# Mutating a minibinder against a CopG domain protein

Target, a ribbon-helix-helix CopG domain-containing protein from Bacillales: MNTSLQVRISKDLKERFQQVAKENNKDTSTLIRDWISSYVAKHQKPDEEVAAELYMAGYELQQVLGGREYVSKEFANQLQEYSLTDQKQFSQLVLSTYLDLELTVPSIVSKTYQGFAYSQMFLLGLVGDKPAGFNEKQNRTI

Starting minibinder, 72 residues: SENERQLERIWELIDRAFDSGDEDDIRALKRAAKRFARKHGLRVYIRVDPKLVGVMFFRNGEPVYALMRNPQ

Here is the predicted structure of the unmutated complex.
């Protein structure tokens, strides 16, 4: 369901924006929506608890698949593309993967819909090699 | 380095807490992880359950370390 946001700008700026968008074959409403979405995705980040839960959900899925080497490149690439382009498709692909594996879907997975930072945290857990600058492997010790 | 040594200790405590499930081992893990986070100005998230013992550290909302142990 759509709603509106009203912004007052000078007549000159509005006319120049409309003309430049037309010259570049771009719809002005689409441009504005894309900018708002990009701003939100860039600045809205999960708090640490949500980020950790998303990471751990991705990591647990990796382990169910048999480890990092068993996450197919095609699957990872599709998720990365959706993380950049379509959060709904990202969430739907992840959800269908859990269902195809007959797994209970962790509730946190729905948060991947909320933005790039959310879906990227899940992806970091799923396919990340050294996700946080740690040089030593998590599984090497002992 | 000293950071690598401290993180290796946290990793050892993760393994111990995972293997034993003892409240004393879990408490030791939490104490060491919180001390490391405090020393380095990090936020920390700790999860301890039978399927996963994990510690994540964050700086400015970004994960900087992730230490995980699961059954395998």
């Amino acid at each position: 369901m759509n709603t509106s946001l009203q912004v007052r700008i000078s007549k000159d700026l509005k006319e120049r924006f409309q003309q430049v968008a037309k010259e570049n074959n771009k719809d002005t409403s689409t441009l504005i929506r894309d900018w708002i979405s990009s701003y939100v995705a860039k600045h809205q980040k999960p708090d640490e608890e949500v980020a950790a839960e998303l990471y751990m959900a991705g990591y647990e899925l990796q382990q169910v698949l048999g480890g990092r080497e068993y996450v197919s490149k095609e699957f990872a690439n599709q998720l990365q593309e959706y993380s950049l382009t379509d959060q709904k498709q990202f969430s739907q692909l992840v959800l269908s993967t859990y269902l195809d594996l007959e797994l209970t879907v962790p509730s946190i997975v729905s948060k991947t819909y909320q933005g790039f930072a959310y879906s990227q945290m899940f992806l970091l857990g799923l396919v990340g090699d050294k996700p946080a600058g740690f040089n030593e492997k998590q599984n090497r010790t002992i | 380095s000293e950071n690598e040594r401290q993180l290796e200790r946290i990793w050892e405590l993760i393994d111990r807490a995972f293997d034993s499930g003892d409240e004393d081992d879990i408490r030791a893990l939490k104490r060491a992880a919180k001390r490391f986070a405090r020393k380095h100005g990090l936020r920390v998230y700790i999860r301890v359950d039978p399927k996963l013992v994990g510690v994540m550290f964050f700086r400015n909302g970004e994960p900087v370390y992730a230490l995980m142990r699961n059954p395998q």

The binder lays three strands across a mostly helical site. There the target offers a hydrophobic patch (A51, A52, Y55, M56, Y59) bordered by glutamates (E48, E49, E53, E60), with K45 and F134 on nearby loops. Nothing here is measured in a lab: structures and outcomes are both computed. Each design mutates the best one so far, the baseline.

## Polar contacts around the patch

Design 1 combines E62->D and P71->V. Binder E62, on strand 3, forms a salt bridge with target K45, while loop residue P71 has no steady contact. Following these mutations, predicted binding is enhanced, and both carry forward. D62 keeps the bridge, binder R47 gains one with target E53, and binder L52 meets target E60. The shorter acid may seat the sheet better, but neither mutation is tested alone.

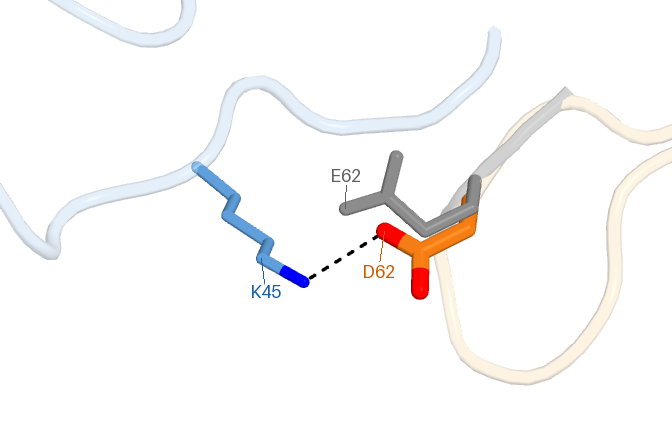
E62->D beside target K45, with the old side chain gray, the new one orange and the target blue. Each close-up shows one of several predicted models, with close polar atoms joined by dashes; the text follows the consensus of the predictions, so the two can differ.

Design 2 makes Y45->F and Y65->I. Binder Y45, on strand 1, lies against target E49, A52, E53 and M56 and hydrogen-bonds to E53; binder Y65 grazes target A132 and G133. In the modelled complex, this variant binds less favorably than the baseline. The pose shifts, I65 reaches target F134, and F45 loses target E53 and M56. The missing hydroxyl is a plausible cause, though I65 may contribute.

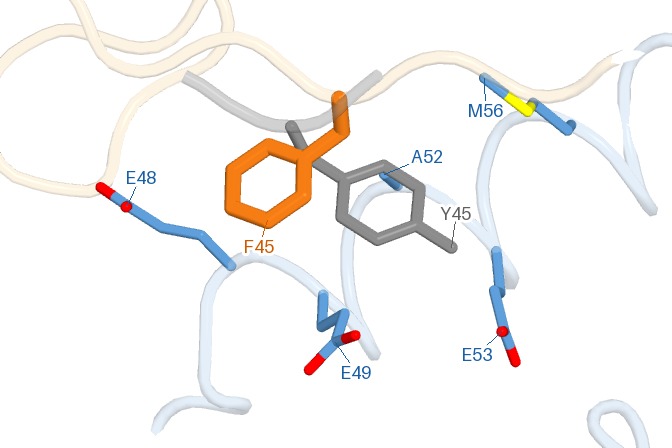
Y45->F with target E48, E49, A52, E53 and M56.

## Along strand 3

Design 3 makes A66->K, L67->G and N70->G. Binder A66 touches target Y55, L67 has no steady partner, and N70 rests on target Y59 and Q63. This set is predicted to be tighter than the baseline and replaces it. In a shifted pose, K66 adds a salt bridge to target D129 and hydrogen bonds to target T141, while G70's backbone bonds to target Y59. The credit cannot be divided.

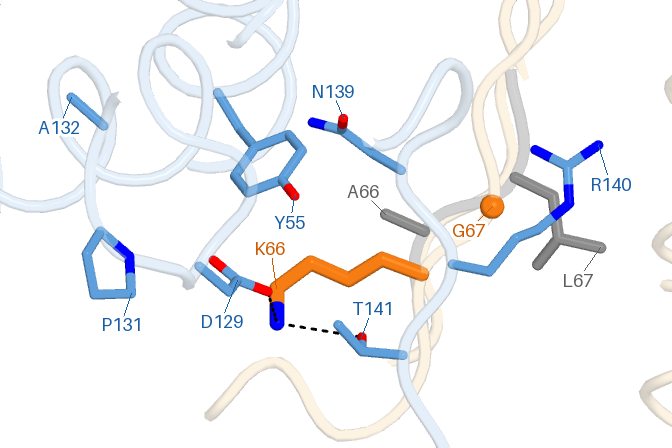
A66->K and L67->G with target Y55, D129, N139, R140 and T141.

Design 4 is G70->A alone, at the glycine bonded to target Y59. Predicted binding is better than the baseline's, so A70 stays. Alanine sits against target Y59, suggesting that a small nonpolar group suits that ring; it may also steady the backbone.

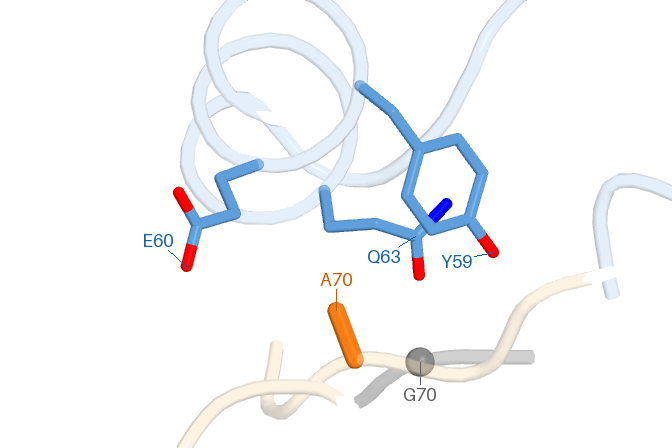
G70->A with target Y59, E60 and Q63.

Design 5 pairs K51->H with K66->A. Binder K51, in a loop, brushes target E60, and K66 now contacts only target Y55. Following the pair, computed binding improves, and both are kept. The pose moves: A66 meets target F134, binder V64 pairs its backbone with that residue's, and binder R47 regains its bridge to target E53. H51 remains peripheral, so the gain may come from this reseating.

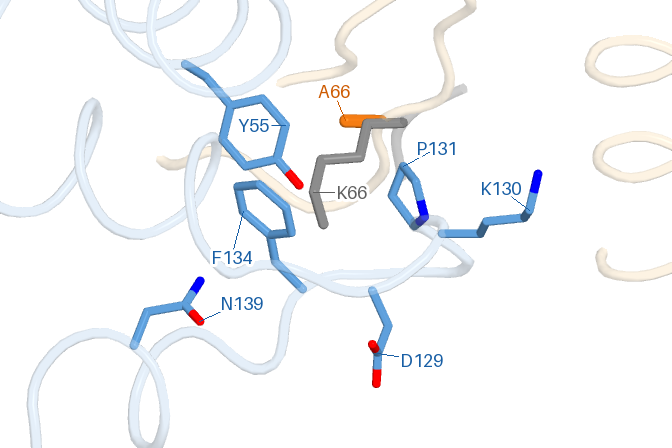
K66->A with target Y55, D129, P131 and F134.

## Strand 2 and its neighbors

Design 6 makes Y45->N and F58->V. Binder Y45 spans target E49, A52, E53 and M56, and F58, on strand 2, covers target E48 and A51. In the model, this variant binds far less favorably than the baseline. No reliable pose emerges; two small side chains probably cannot cover what the rings did.

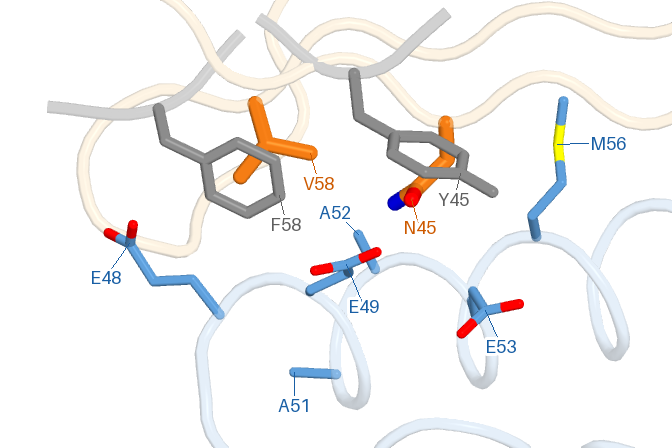
Y45->N and F58->V with target E48, E49, A51, A52, E53 and M56.

Design 7 makes L52->F and F58->L. Binder L52 contacts target M56 and E60, at the other end of strand 2 from F58. The prediction flags this swap as far looser than the baseline. F52 keeps both partners, but L58 loses target A51, the pose shifts, and binder A70 leaves target Y59. Shape seems to matter beyond hydrophobicity.

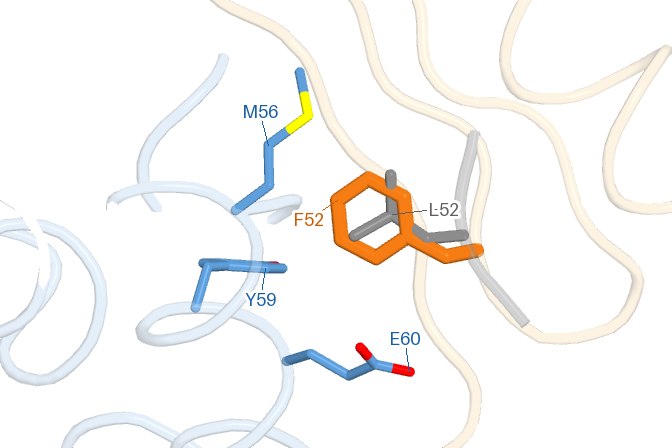
L52->F with target M56, Y59 and E60.

Design 8 combines L52->A, at the same leucine, with Q72->H. Binder Q72, the terminal residue, touches target Q63 and hydrogen-bonds to the backbone of target G66. Expected binding is far worse than the baseline's. Both new residues only skim the target and the hydrogen bond disappears, so either loss could be responsible.

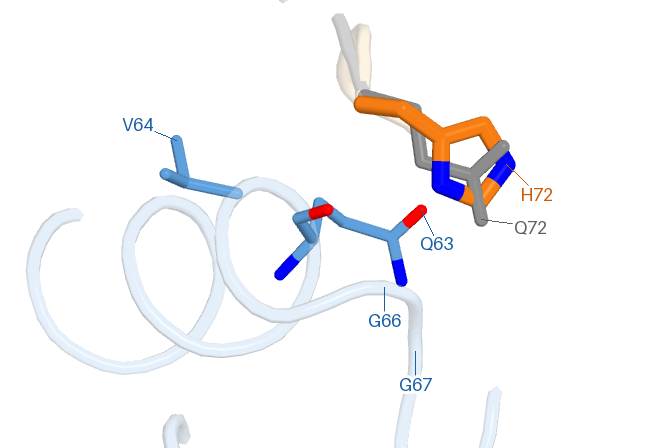
Q72->H with target Q63, V64, G66 and G67.

Design 9 makes H51->E, F58->R and V64->S. Binder H51 grazes target E60, F58 covers target E48 and A51, and V64 bonds through its backbone to target F134. Following these mutations, predicted binding is greatly reduced. There is no trustworthy pose to read, but arginine may fit poorly over target A51 despite the acids nearby.

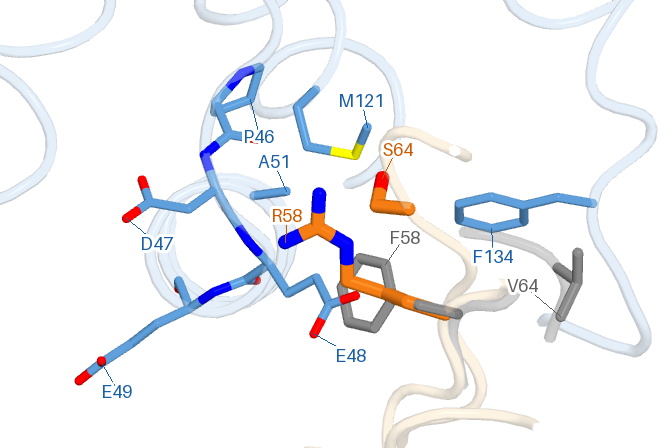
V64->S and F58->R, laid onto the baseline pose, with target E48, A51, M121 and F134.

Design 10 makes V55->H, F58->Y and D62->H. Binder V55 lightly contacts target M56, F58 sits on target E48 and A51, and D62 pairs with target K45. As modelled, the variant binds far less favorably than the baseline. Its placement is uncertain; giving up the salt bridge or burying new polar groups could each hurt.

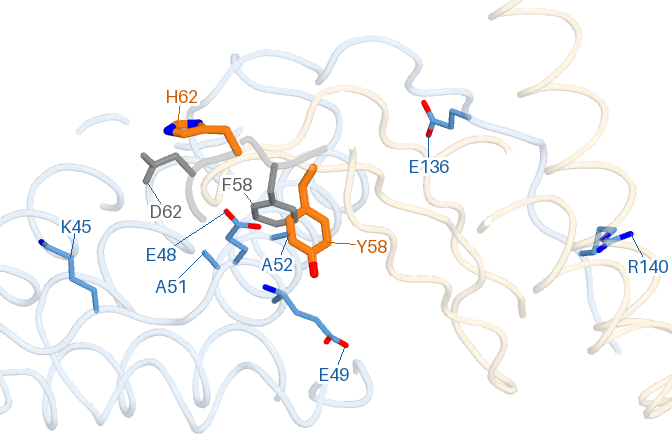
F58->Y and D62->H with target K45, E48, A51 and A52.

## Around target Y55, M56 and Y59

Design 11 makes L52->T, M68->F and A70->N. Binder M68, on strand 3, lies across target Y55, M56 and Y59, with L52 on target M56 and E60 and A70 on target Y59 and E60. This trio is predicted to be far looser than the baseline. The pose shifts, T52 hardly reaches the target, F68 loses target Y59, and binder Y45 loses target E53 and M56. A hydrogen bond from N70 to target E60 apparently cannot compensate.

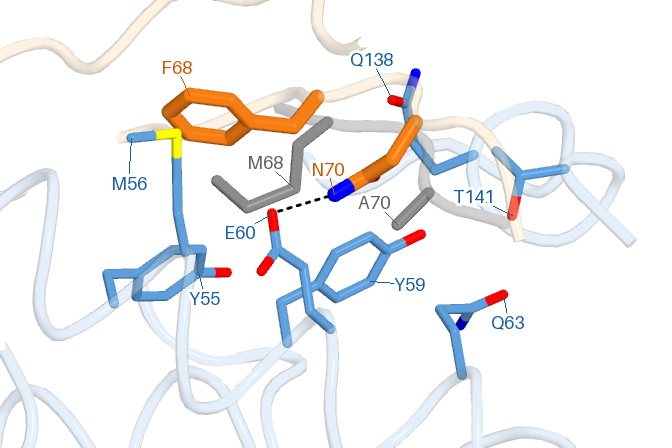
M68->F and A70->N with target Y55, M56, Y59, E60 and Q63.

Design 12 makes D62->N, P63->N and M68->E. Binder D62 bridges to target K45, P63 rests on target M121 and F134, and M68 covers the hydrophobic patch. Computed binding is far worse than the baseline's, with no dependable pose. A carboxylate on a greasy surface ringed by acids is a likely liability, although all three mutations could matter.

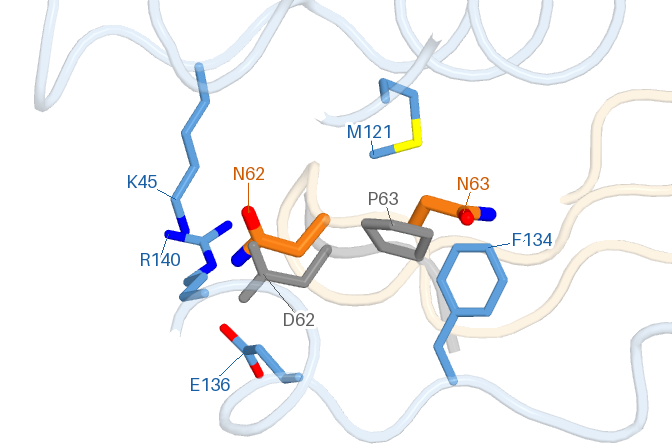
P63->N and D62->N, laid onto the baseline pose, with target K45, M121 and F134.

Design 13 makes L52->R, V55->Q and F58->H. Binder L52 touches target M56 and E60, V55 skims target M56, and F58 covers target E48 and A51. Following these mutations, predicted binding drops sharply. The binder cannot be placed reliably, perhaps because strand 2 loses much of its nonpolar surface.

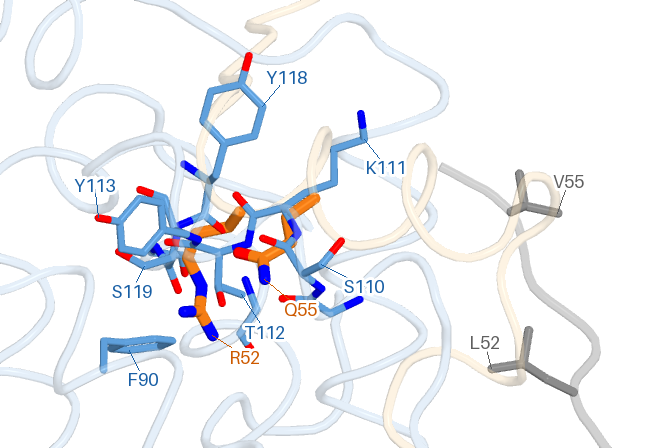
L52->R and V55->Q, laid onto the baseline pose, with target F90, Y113, Y118 and F122.

## Helix 2 and the face of the sheet

Design 14 is D24->R, at a binder helix 2 residue with no steady target contact. In the modelled complex, it binds about as favorably as the baseline and is not kept. R24 also finds no partner, which probably explains the tolerance, although binder V64 loses its backbone bond to target F134.

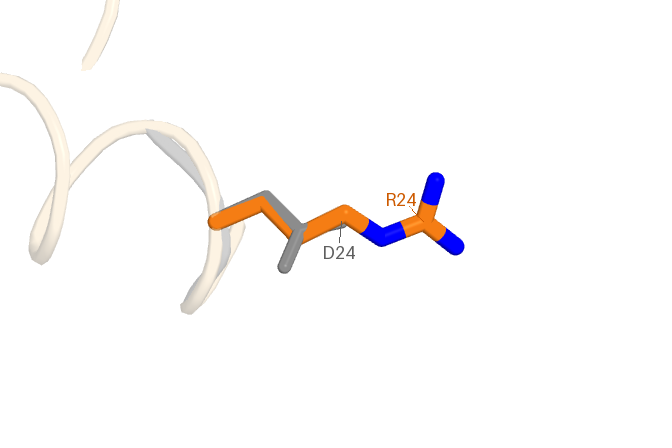
D24->R, with the old binder laid onto the new pose and no target residue near enough to draw.

Design 15 makes L52->T and M68->F, changing two binder residues that contact target M56 while leaving A70 alone. The prediction flags it as far looser than the baseline, so a loss like design 11's does not require A70->N. T52 trades packing for a hydrogen bond to target E60, F68 keeps methionine's partners, and binder Y45 again loses target E53. Lost leucine packing or the stiffer ring may disturb the sheet's fit.

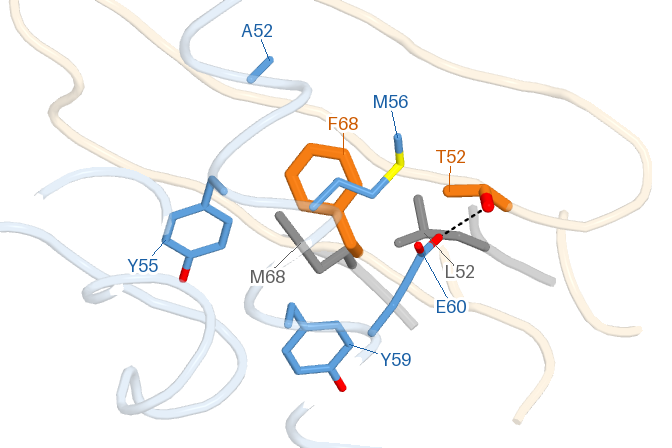
M68->F and L52->T with target A52, Y55, M56, Y59 and E60.

Design 16 makes R43->A, Y45->F and F58->Y. Binder R43, on strand 1, forms a salt bridge with target E48, which F58 also touches, and Y45 hydrogen-bonds to target E53. Predicted binding is far worse than the baseline's, and the pose is unresolved. Both aromatic rings survive, hinting that charge or hydroxyl placement matters too.

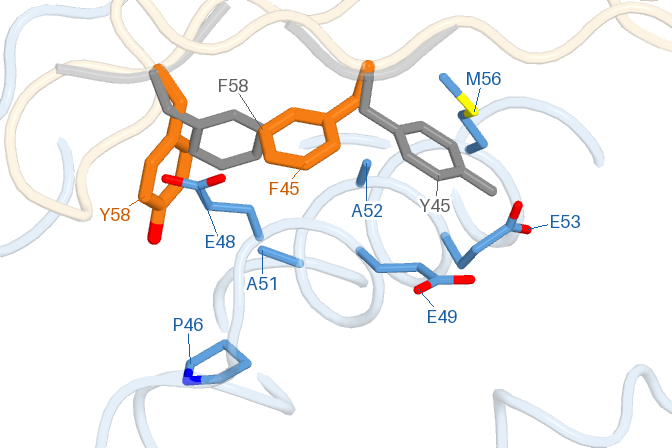
Y45->F and F58->Y, laid onto the baseline pose, with target E48, A51, A52, E53 and M56.

Design 17 pairs L7->K with Y45->D. Binder L7, on helix 1, has no steady contact, while Y45 lies against target E49, A52, E53 and M56. Following the pair, computed binding is greatly reduced. No convincing pose appears; aspartate probably sacrifices ring packing and repels the target's glutamates, though K7 could also unsettle the binder's fold.

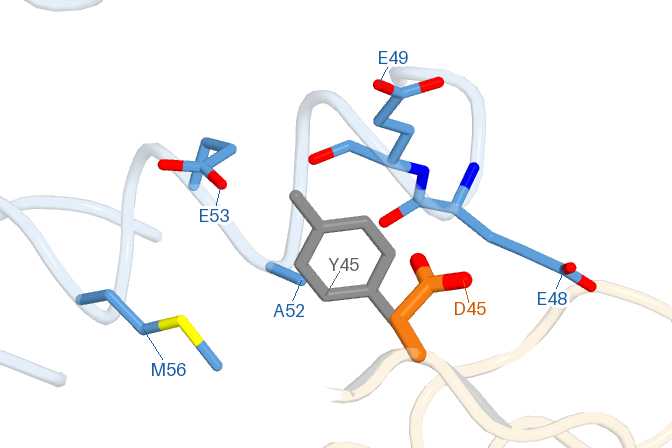
Y45->D, laid onto the baseline pose, with target E48, E49, A52, E53 and M56.

Design 18 makes F58->D and A70->N. Binder F58 contacts target E48 and A51, and A70 contacts target Y59 and E60. In the model, this variant binds far less favorably than the baseline. No firm pose is available, but an acid beside target E48 is a reasonable suspect.

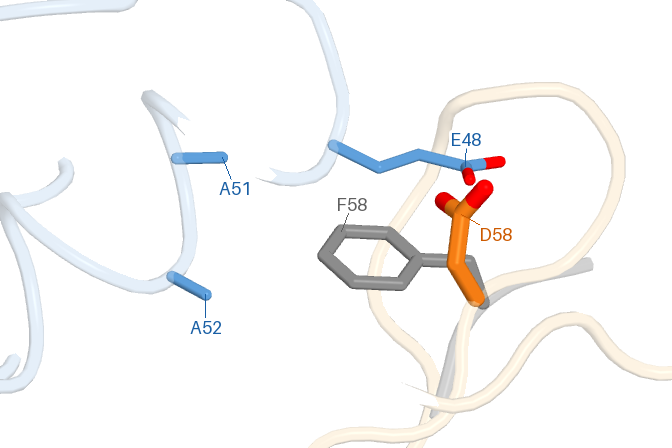
F58->D with target E48, A51 and A52.

## The whole interface

The best overall is design 5: SENERQLERIWELIDRAFDSGDEDDIRALKRAAKRFARKHGLRVYIRVDPHLVGVMFFRNGDPVYAGMRAVQ

It carries K51->H, E62->D, L67->G, N70->A and P71->V, with position 66 back at alanine. It is predicted to bind far better than the start, through a confidently modelled interface.

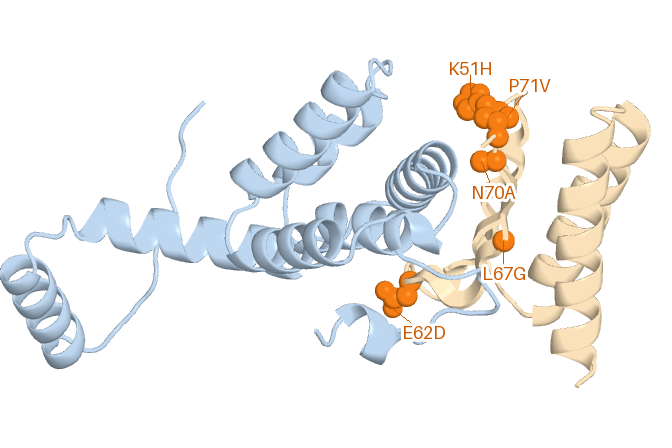
The whole final complex, target pale blue and binder pale orange, with side chains that differ from the start as orange spheres.

The predictions favor a nonpolar sheet face over the target's helical patch: binder L52, M56, F58 and M68, plus Y45, whose hydroxyl reaches target E53. Around that core, the favored design matches charges, with binder R43 on target E48, R47 on target E53 and E60, and D62 on target K45. Strand 3 does well with compact residues: binder A70 against target Y59, and P63, A66 and the V64 backbone against target F134. Binder Q72 extends the interface to target G66.

The predictions argue against shrinking the core, making it polar or charged, or adding acids beside the target's glutamates. Even conservative swaps deserve caution: every design that changes binder Y45, L52, F58 or M68 fares worse, although each carries several mutations, so the cost of any one remains an inference.